Biochemist: The target is a bacterial polyprenyl diphosphate synthase, possibly just one domain: MTLFAFSSENWRRPAEEVTFLMKLFMTALRREVSKLHDNGTRLRVVGDLSAFSPRIQLLIREAEAKTAANPGLTVTILANYGGRWDILQAMRALLAAQPGIAPDAITEEMLAPYMALSYA

The starting minibinder is: SLAEEFIEALRRAKSMPFEQAVEAMEEFIKRLEESDDDNSASKIVVLLIAMDEMEDIFAKNNQ

In silico complex, binder last:
Amino acid sequence: MTLFAFSSENWRRPAEEVTFLMKLFMTALRREVSKLHDNGTRLRVVGDLSAFSPRIQLLIREAEAKTAANPGLTVTILANYGGRWDILQAMRALLAAQPGIAPDAITEEMLAPYMALSYA
Amino acid sequence: SLAEEFIEALRRAKSMPFEQAVEAMEEFIKRLEESDDDNSASKIVVLLIAMDEMEDIFAKNNQ
């Protein structure tokens, strides 16, 4: 009888340790966001966030939501931001909101609210 | 800079046995939290970069 030491238990141990590390980093991130919040600072993370995992995107959204009503300065983190990307995403948002709009009816004023840095 | 220190620490962790890499990353978090010269916004940037890189590195090591 030949036994091979290929088991799902060995394969799973690295995943558990990665999960532990991710929890440590998430805890540290949430602590730093809480410090901004306690100082009355608003946080925005602006750019093409699609390269981040869904888990990281959710953490970003949570951080923005926690600080959104704060009265102080807005700190903006640019993550994978580009002007061409901003125009493209603003156009997609406008077309989603007004799907019947004629292309020659589109103006800068219509795009401006959808630009990622519109609040600045 | 803190970003430069993190990139070097992460590069070294890639060549370490996994358990040593874990310890190095735990020490990095401790150093980051104790830094007096950095503000929370800068620490948030470093942590986001670290989490993104760590997911990629450890996912490859689990293949």

Where do they meet?

Structural biologist: The binder's second and third helices cover a mostly helical, hydrophobic target surface around Met22, Phe25 and Leu29, bordered by charged Arg31, Glu32 and Arg55. All structures and outcomes here are computed, not measured. Each design is compared with the template, the best binder so far.

Biochemist: Binder Leu47, in the third helix, touches target Ala28 and Leu29. How does Leu47Pro affect affinity?

Structural biologist: Predicted affinity falls sharply, and no reliable binding arrangement emerges. Proline lacks a backbone NH and probably disrupts this helix.

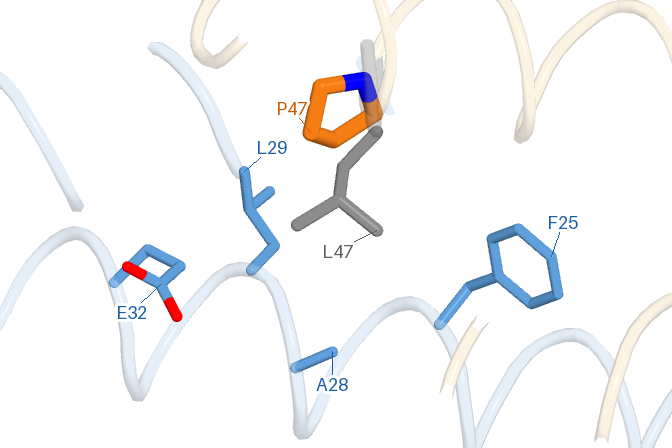
Leu47Pro overlaid on the earlier pose near target Phe25, Ala28, Leu29 and Glu32, with old side chains gray, new orange and target residues blue. Dashes in these pictures mark polar contacts in a single prediction; the text goes by what most predictions agree on, which may be fewer bonds.

Biochemist: In the second helix, binder Phe18 touches target Glu17 and Val18, and Glu33 forms a salt bridge with target Arg31. Would Phe18Leu + Glu33Met impair recognition?

Structural biologist: No, predicted recognition stays steady. Leu18 meets target Pro14, while Met33 lies against target Ala28 and Arg31, perhaps compensating for the lost bridge.

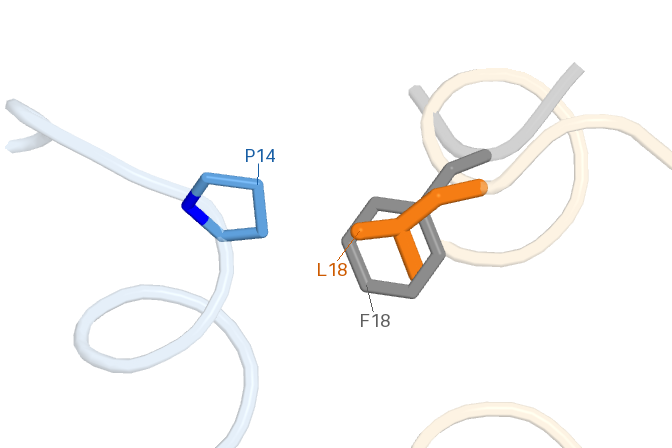
Phe18Leu beside target Pro14, with the old binder overlaid on the new pose.

Biochemist: Should Glu33Tyr, replacing that same bridging glutamate, be avoided?

Structural biologist: Not necessarily; it's predicted to be neutral. Tyrosine touches target Ala28 and Arg31 and hydrogen-bonds to the Ala28 backbone, so the charge seems dispensable. The starting template stays.

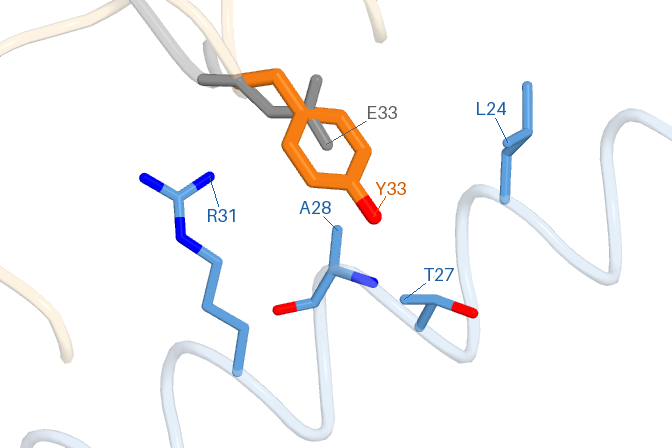
Glu33Tyr near target Leu24, Thr27, Ala28 and Arg31, with the old binder overlaid.

Biochemist: Binder Met25 touches target Phe25, and Met54 touches target Leu21, Met22 and Phe25. Evaluate Met25Gln + Met54Lys.

Structural biologist: Predicted affinity drops steeply, with no dependable pose. Burying polar groups against this greasy patch is probably costly, though either substitution could be responsible.

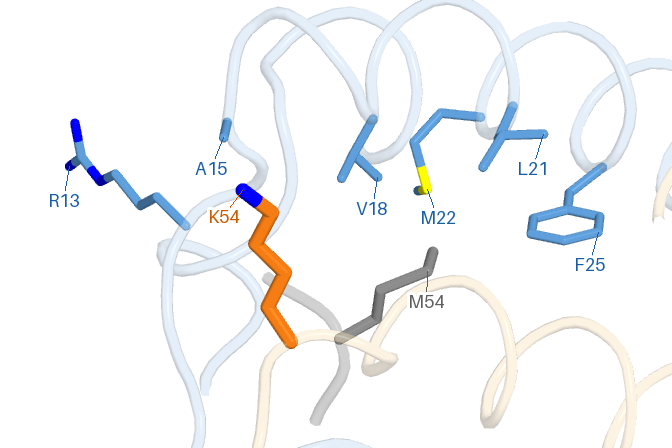
Met54Lys near target Arg13, Ala15, Val18, Leu21, Met22 and Phe25.

Biochemist: Binder Ala50 also rests against target Phe25. Ala50Arg would impair recognition: true?

Structural biologist: True, severely, in the prediction; the binder finds no convincing placement. A long, charged side chain probably cannot fit where a methyl group meets the ring.

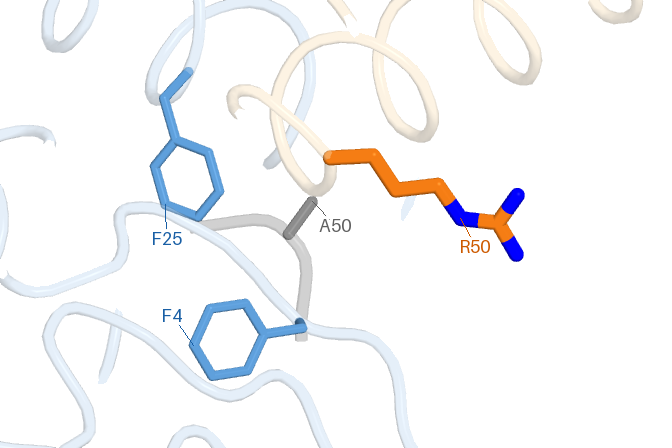
Ala50Arg near target Phe4 and Phe25.

Biochemist: Binder Phe58, late in the third helix, touches target Val18. Should Phe58Glu be avoided?

Structural biologist: No, it boosts predicted binding and becomes the template. Glutamate keeps the Val18 contact and forms a salt bridge with target Arg55. The binder's first helix also gains contacts with target Phe6 and Trp11, although binder Ser40 loses its hydrogen bond to target Glu32. An acid plausibly suits this border near an arginine.

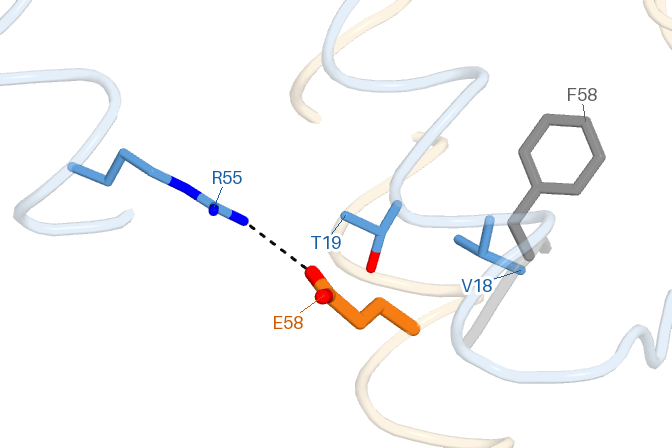
Phe58Glu near target Val18, Thr19 and Arg55, with the old binder overlaid.

Biochemist: Binder Ile29 touches target Leu24, Phe25 and Ala28. Binder Glu55 touches target Met22 and Ile56, hydrogen-bonds to Ser53 and pairs with Arg55. What does Ile29Trp + Glu55Ser do?

Structural biologist: Predicted affinity decreases. The pose shifts, tryptophan meets target Ala28 and Glu32, and serine only grazes target Met22 and Ser53. Either the added bulk or the lost polar bonds could explain it.

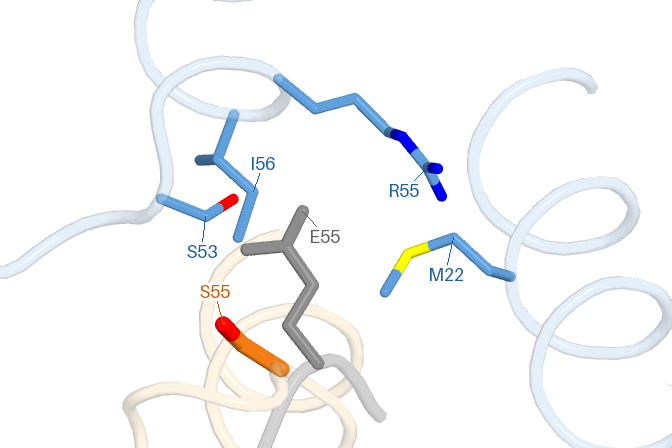
Glu55Ser near target Met22, Ser53, Arg55 and Ile56.

Biochemist: Binder Asn61 hydrogen-bonds to the backbone of target Arg13. With Ile29 placed as before, would Ile29Leu + Asn61His impair recognition?

Structural biologist: No, predicted recognition improves, and this becomes the template, retaining Glu58. Leucine keeps target Leu24 and Phe25, while histidine just brushes target Pro14. The pose shifts: first-helix contacts are lost, but binder Phe18 gains target Pro14 and Val18, and binder Glu26 gains target Leu21. The second helix may sit better, though neither substitution can be credited alone.

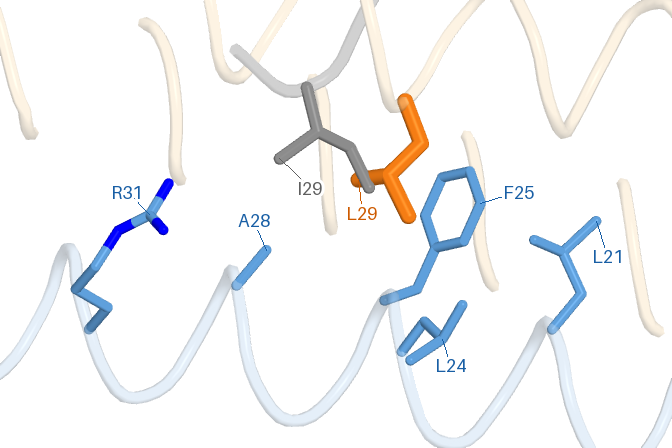
Ile29Leu near target Leu21, Leu24, Phe25, Ala28 and Arg31.

Biochemist: With binder Phe18 now against target Pro14 and Val18, should Phe18Leu alone be avoided?

Structural biologist: Yes, predicted binding drops. Leucine touches both residues too, so the contacts don't explain it. Perhaps the broader ring covers them better in this template's pose.

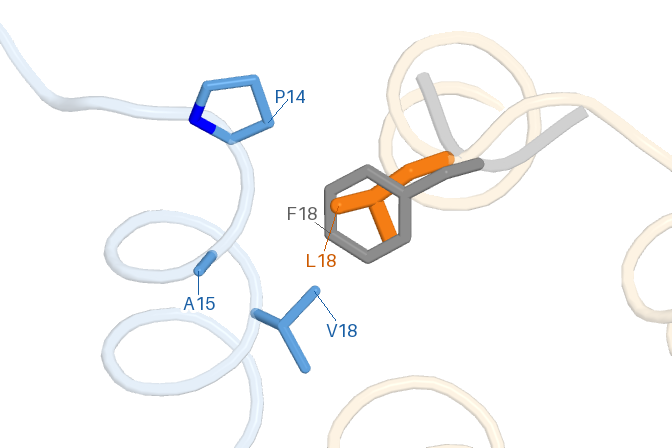
Phe18Leu near target Pro14, Ala15 and Val18.

Biochemist: Binder Met51 nestles among target Met22, Phe25, Met26, Leu29, Ile56 and Leu59, while binder Asp52 touches target Phe52. Evaluate Met51Trp + Asp52Glu.

Structural biologist: Predicted affinity decreases greatly. Tryptophan trades target Leu29 for Arg55, glutamate merely skims target Ala51, and binder Leu48 also loses target Leu29. The rigid ring may wedge the surfaces apart, but its effect isn't isolated.

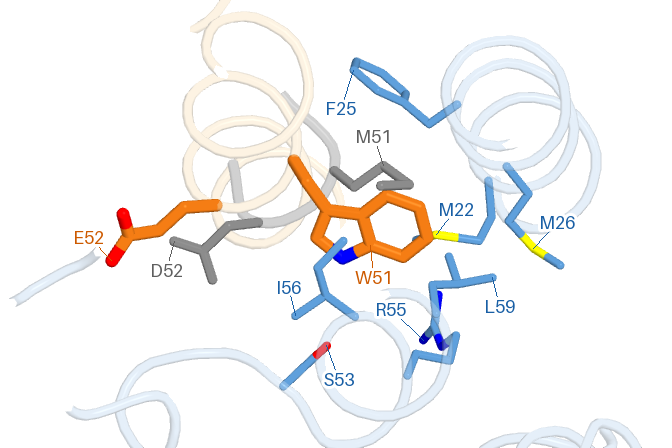
Met51Trp + Asp52Glu near target Met22, Phe25, Met26, Ser53, Arg55, Ile56 and Leu59.

Biochemist: Binder Glu26 touches target Leu21, and Phe18 still covers target Pro14 and Val18. Phe18Leu + Glu26Lys would impair recognition: true?

Structural biologist: True, as modelled. Lysine keeps Leu21 and adds a salt bridge to target Glu17, but leucine retains only Pro14. The bridge apparently cannot offset losing the ring.

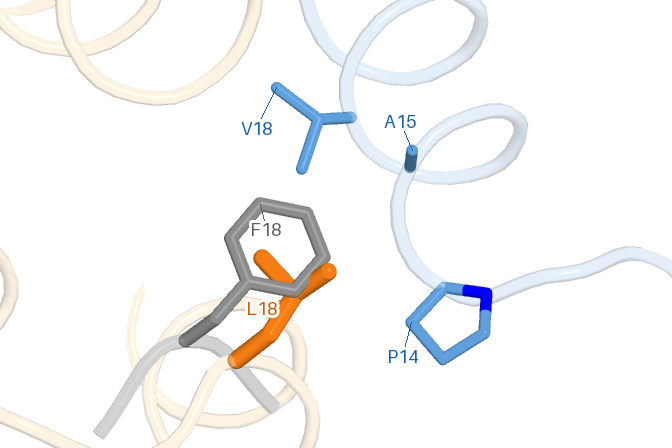
Phe18Leu beside target Pro14, Ala15 and Val18.

Biochemist: Binder Glu5, in the first helix, has no lasting target contact. Should Glu5Asp + Phe18Leu be avoided?

Structural biologist: Yes, predicted binding weakens. Aspartate makes no lasting contact either, and leucine again loses target Val18. Phe18Leu is the likelier cause, since it hurts this template by itself.

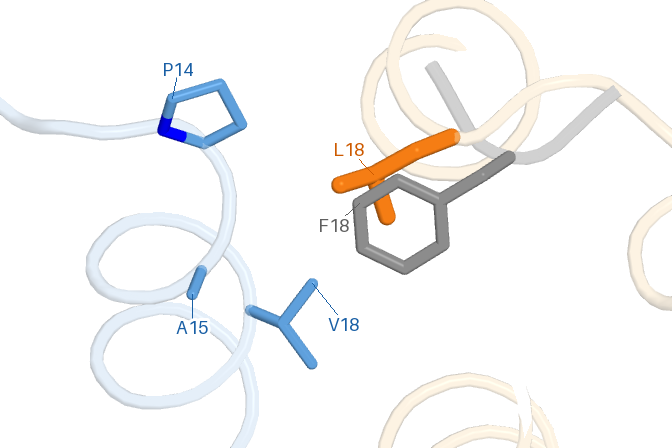
Phe18Leu with target Pro14, Ala15 and Val18.

Biochemist: Binder Phe28 touches target Phe25, and binder Leu29 touches target Leu24 and Phe25. How does Phe28Glu + Leu29Met affect affinity?

Structural biologist: It is predicted to fall heavily, leaving no trustworthy pose. Putting a charge beside the target's ring seems the harsher change, but methionine may contribute.

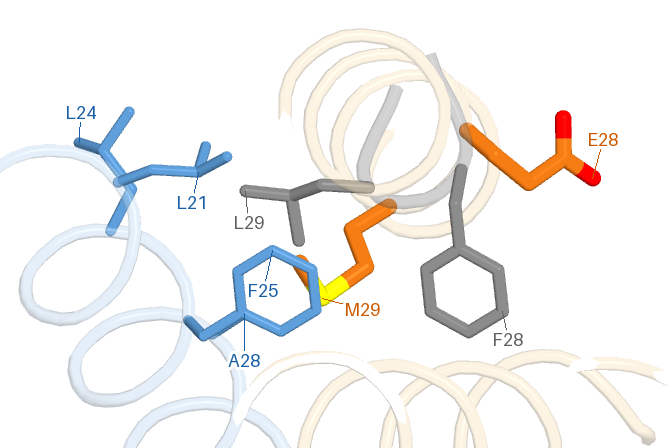
Phe28Glu + Leu29Met overlaid on the earlier pose near target Leu21, Leu24, Phe25 and Ala28.

Biochemist: Binder Leu47 touches target Phe25, Ala28 and Leu29; binder Leu48 touches target Leu29 and Ile60. Would Leu47Met + Leu48Val impair recognition?

Structural biologist: Yes, predicted recognition suffers badly. Methionine keeps its neighbours and adds target Glu32, but valine meets target Phe52 instead of Leu29 and Ile60. Binder Ile44 loses target Leu29 too. Valine may be too short, though both changes could matter.

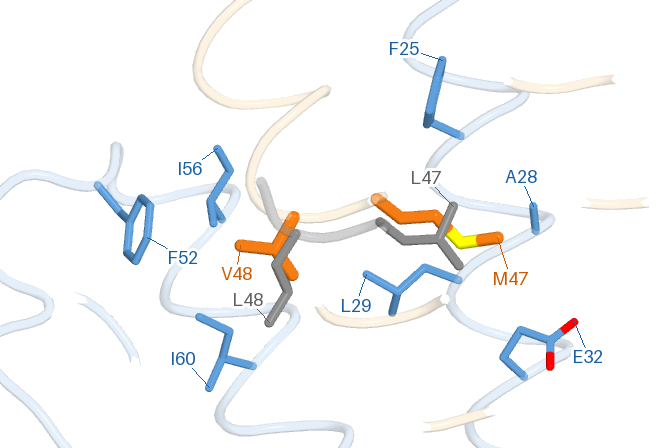
Leu47Met + Leu48Val near target Phe25, Ala28, Leu29, Glu32, Phe52, Ile56 and Ile60.

Biochemist: Binder Val45 touches Ile77 on a target strand. Should Val45Ala be avoided?

Structural biologist: Not necessarily; predicted binding is about the same, and the template stays. Alanine still reaches Ile77, so the extra bulk seems unnecessary.

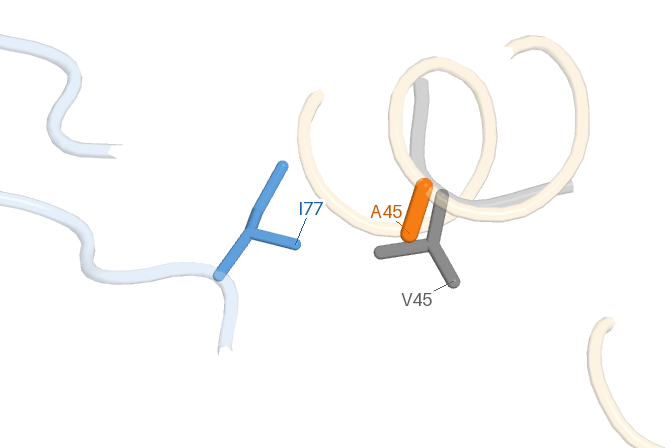
Val45Ala beside target Ile77.

Biochemist: Binder Met25 rests on target Phe25, and Leu48 on target Leu29 and Ile60. Evaluate Met25Gln + Leu48Ala.

Structural biologist: Predicted affinity decreases sharply. Glutamine still touches Phe25, but alanine, like valine, swaps its partners for target Phe52, and binder Ile44 again loses target Leu29. That suggests position 48 needs reach, although glutamine's polarity may also cost something.

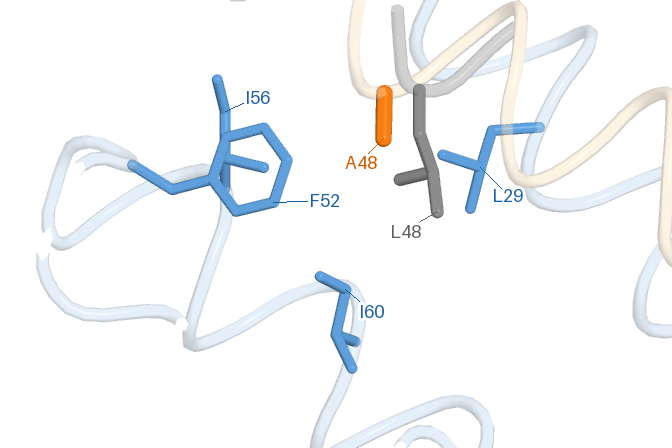
Leu48Ala near target Leu29, Phe52, Ile56 and Ile60.

Biochemist: Binder Met54 spans target Leu21, Met22 and Phe25, and Glu55 bonds with target Ser53 and Arg55. Met54Val + Glu55Met would impair recognition: true?

Structural biologist: True, according to the prediction. The pose shifts, valine loses target Met22, and the new methionine touches target Pro14 and Met22 without those polar bonds. Binder Phe18 loses its contacts too. Shorter reach or the lost polar anchor could be responsible.

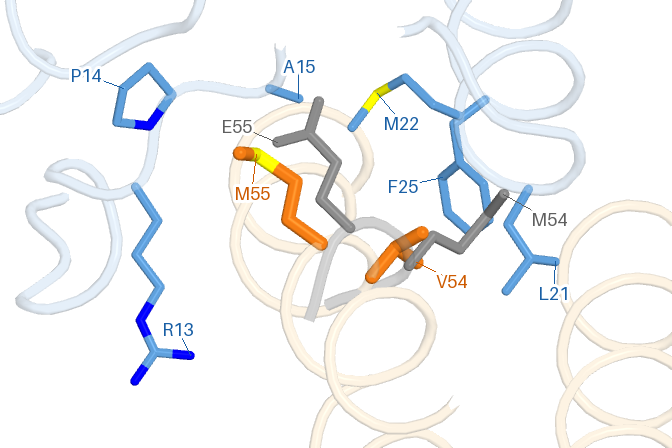
Met54Val + Glu55Met near target Arg13, Pro14, Ala15, Leu21, Met22 and Phe25, with the old binder overlaid.

Biochemist: Binder Leu29 and Met54 both touch target Phe25. Should Leu29Tyr + Met54Thr be avoided?

Structural biologist: Yes, predicted binding drops greatly. In a shifted pose, tyrosine meets target Ala28, and threonine meets target Val18, Leu21 and Met22. Both lose Phe25, as does binder Phe28, and uncovering that ring is a plausible cause.

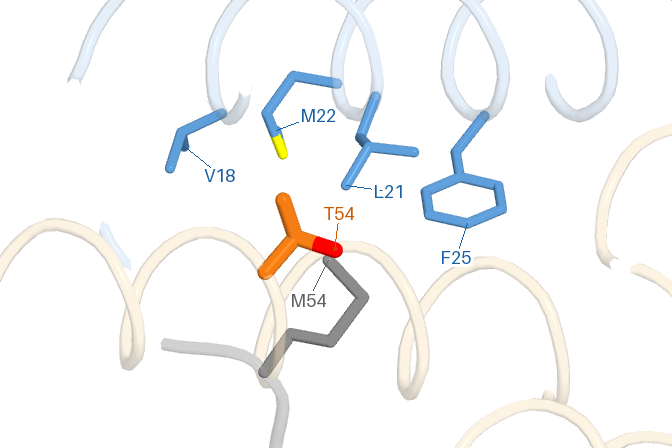
Met54Thr near target Val18, Leu21, Met22 and Phe25.

Biochemist: Which design is best overall?

Structural biologist: The one carrying Ile29Leu + Phe58Glu + Asn61His, with a confidently modelled interface and far better predicted binding than the start: SLAEEFIEALRRAKSMPFEQAVEAMEEFLKRLEESDDDNSASKIVVLLIAMDEMEDIEAKHNQ

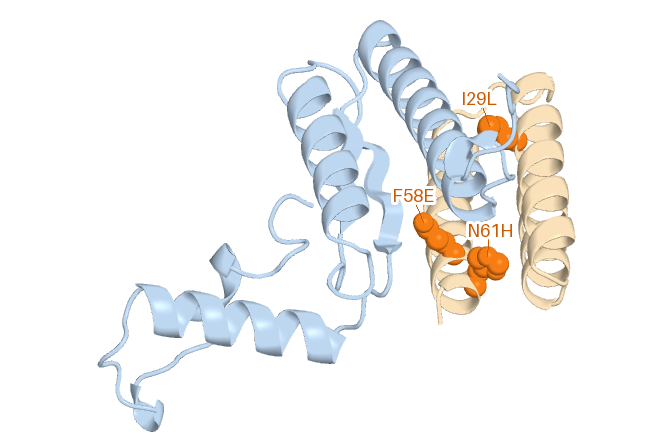
The final complex, target pale blue and binder pale orange, with side chains that differ from the start as orange spheres.

Biochemist: So what does this target want from a binder?

Structural biologist: The predictions favor hydrophobic cover around target Phe25 and Leu29, supplied by binder Met25, Phe28, Leu29, Ile44, Leu47, Leu48, Met51 and Met54, with a small Ala50. Many of these change only in pairs, and Ile44 never changes, so their individual importance is inferred.

At the borders, they favor binder Phe18 over leucine in the final pose, Glu55 facing target Ser53 and Arg55, and glutamate over phenylalanine at 58, although its salt bridge is absent from the final model. Binder positions 33 and 45 look tolerant.

They disfavor proline at binder position 47 and arginine at 50. Judging from paired substitutions, also avoid polar or charged groups against target Phe25, large aromatics at binder positions 29 and 51, and shorter side chains at 48 and 54.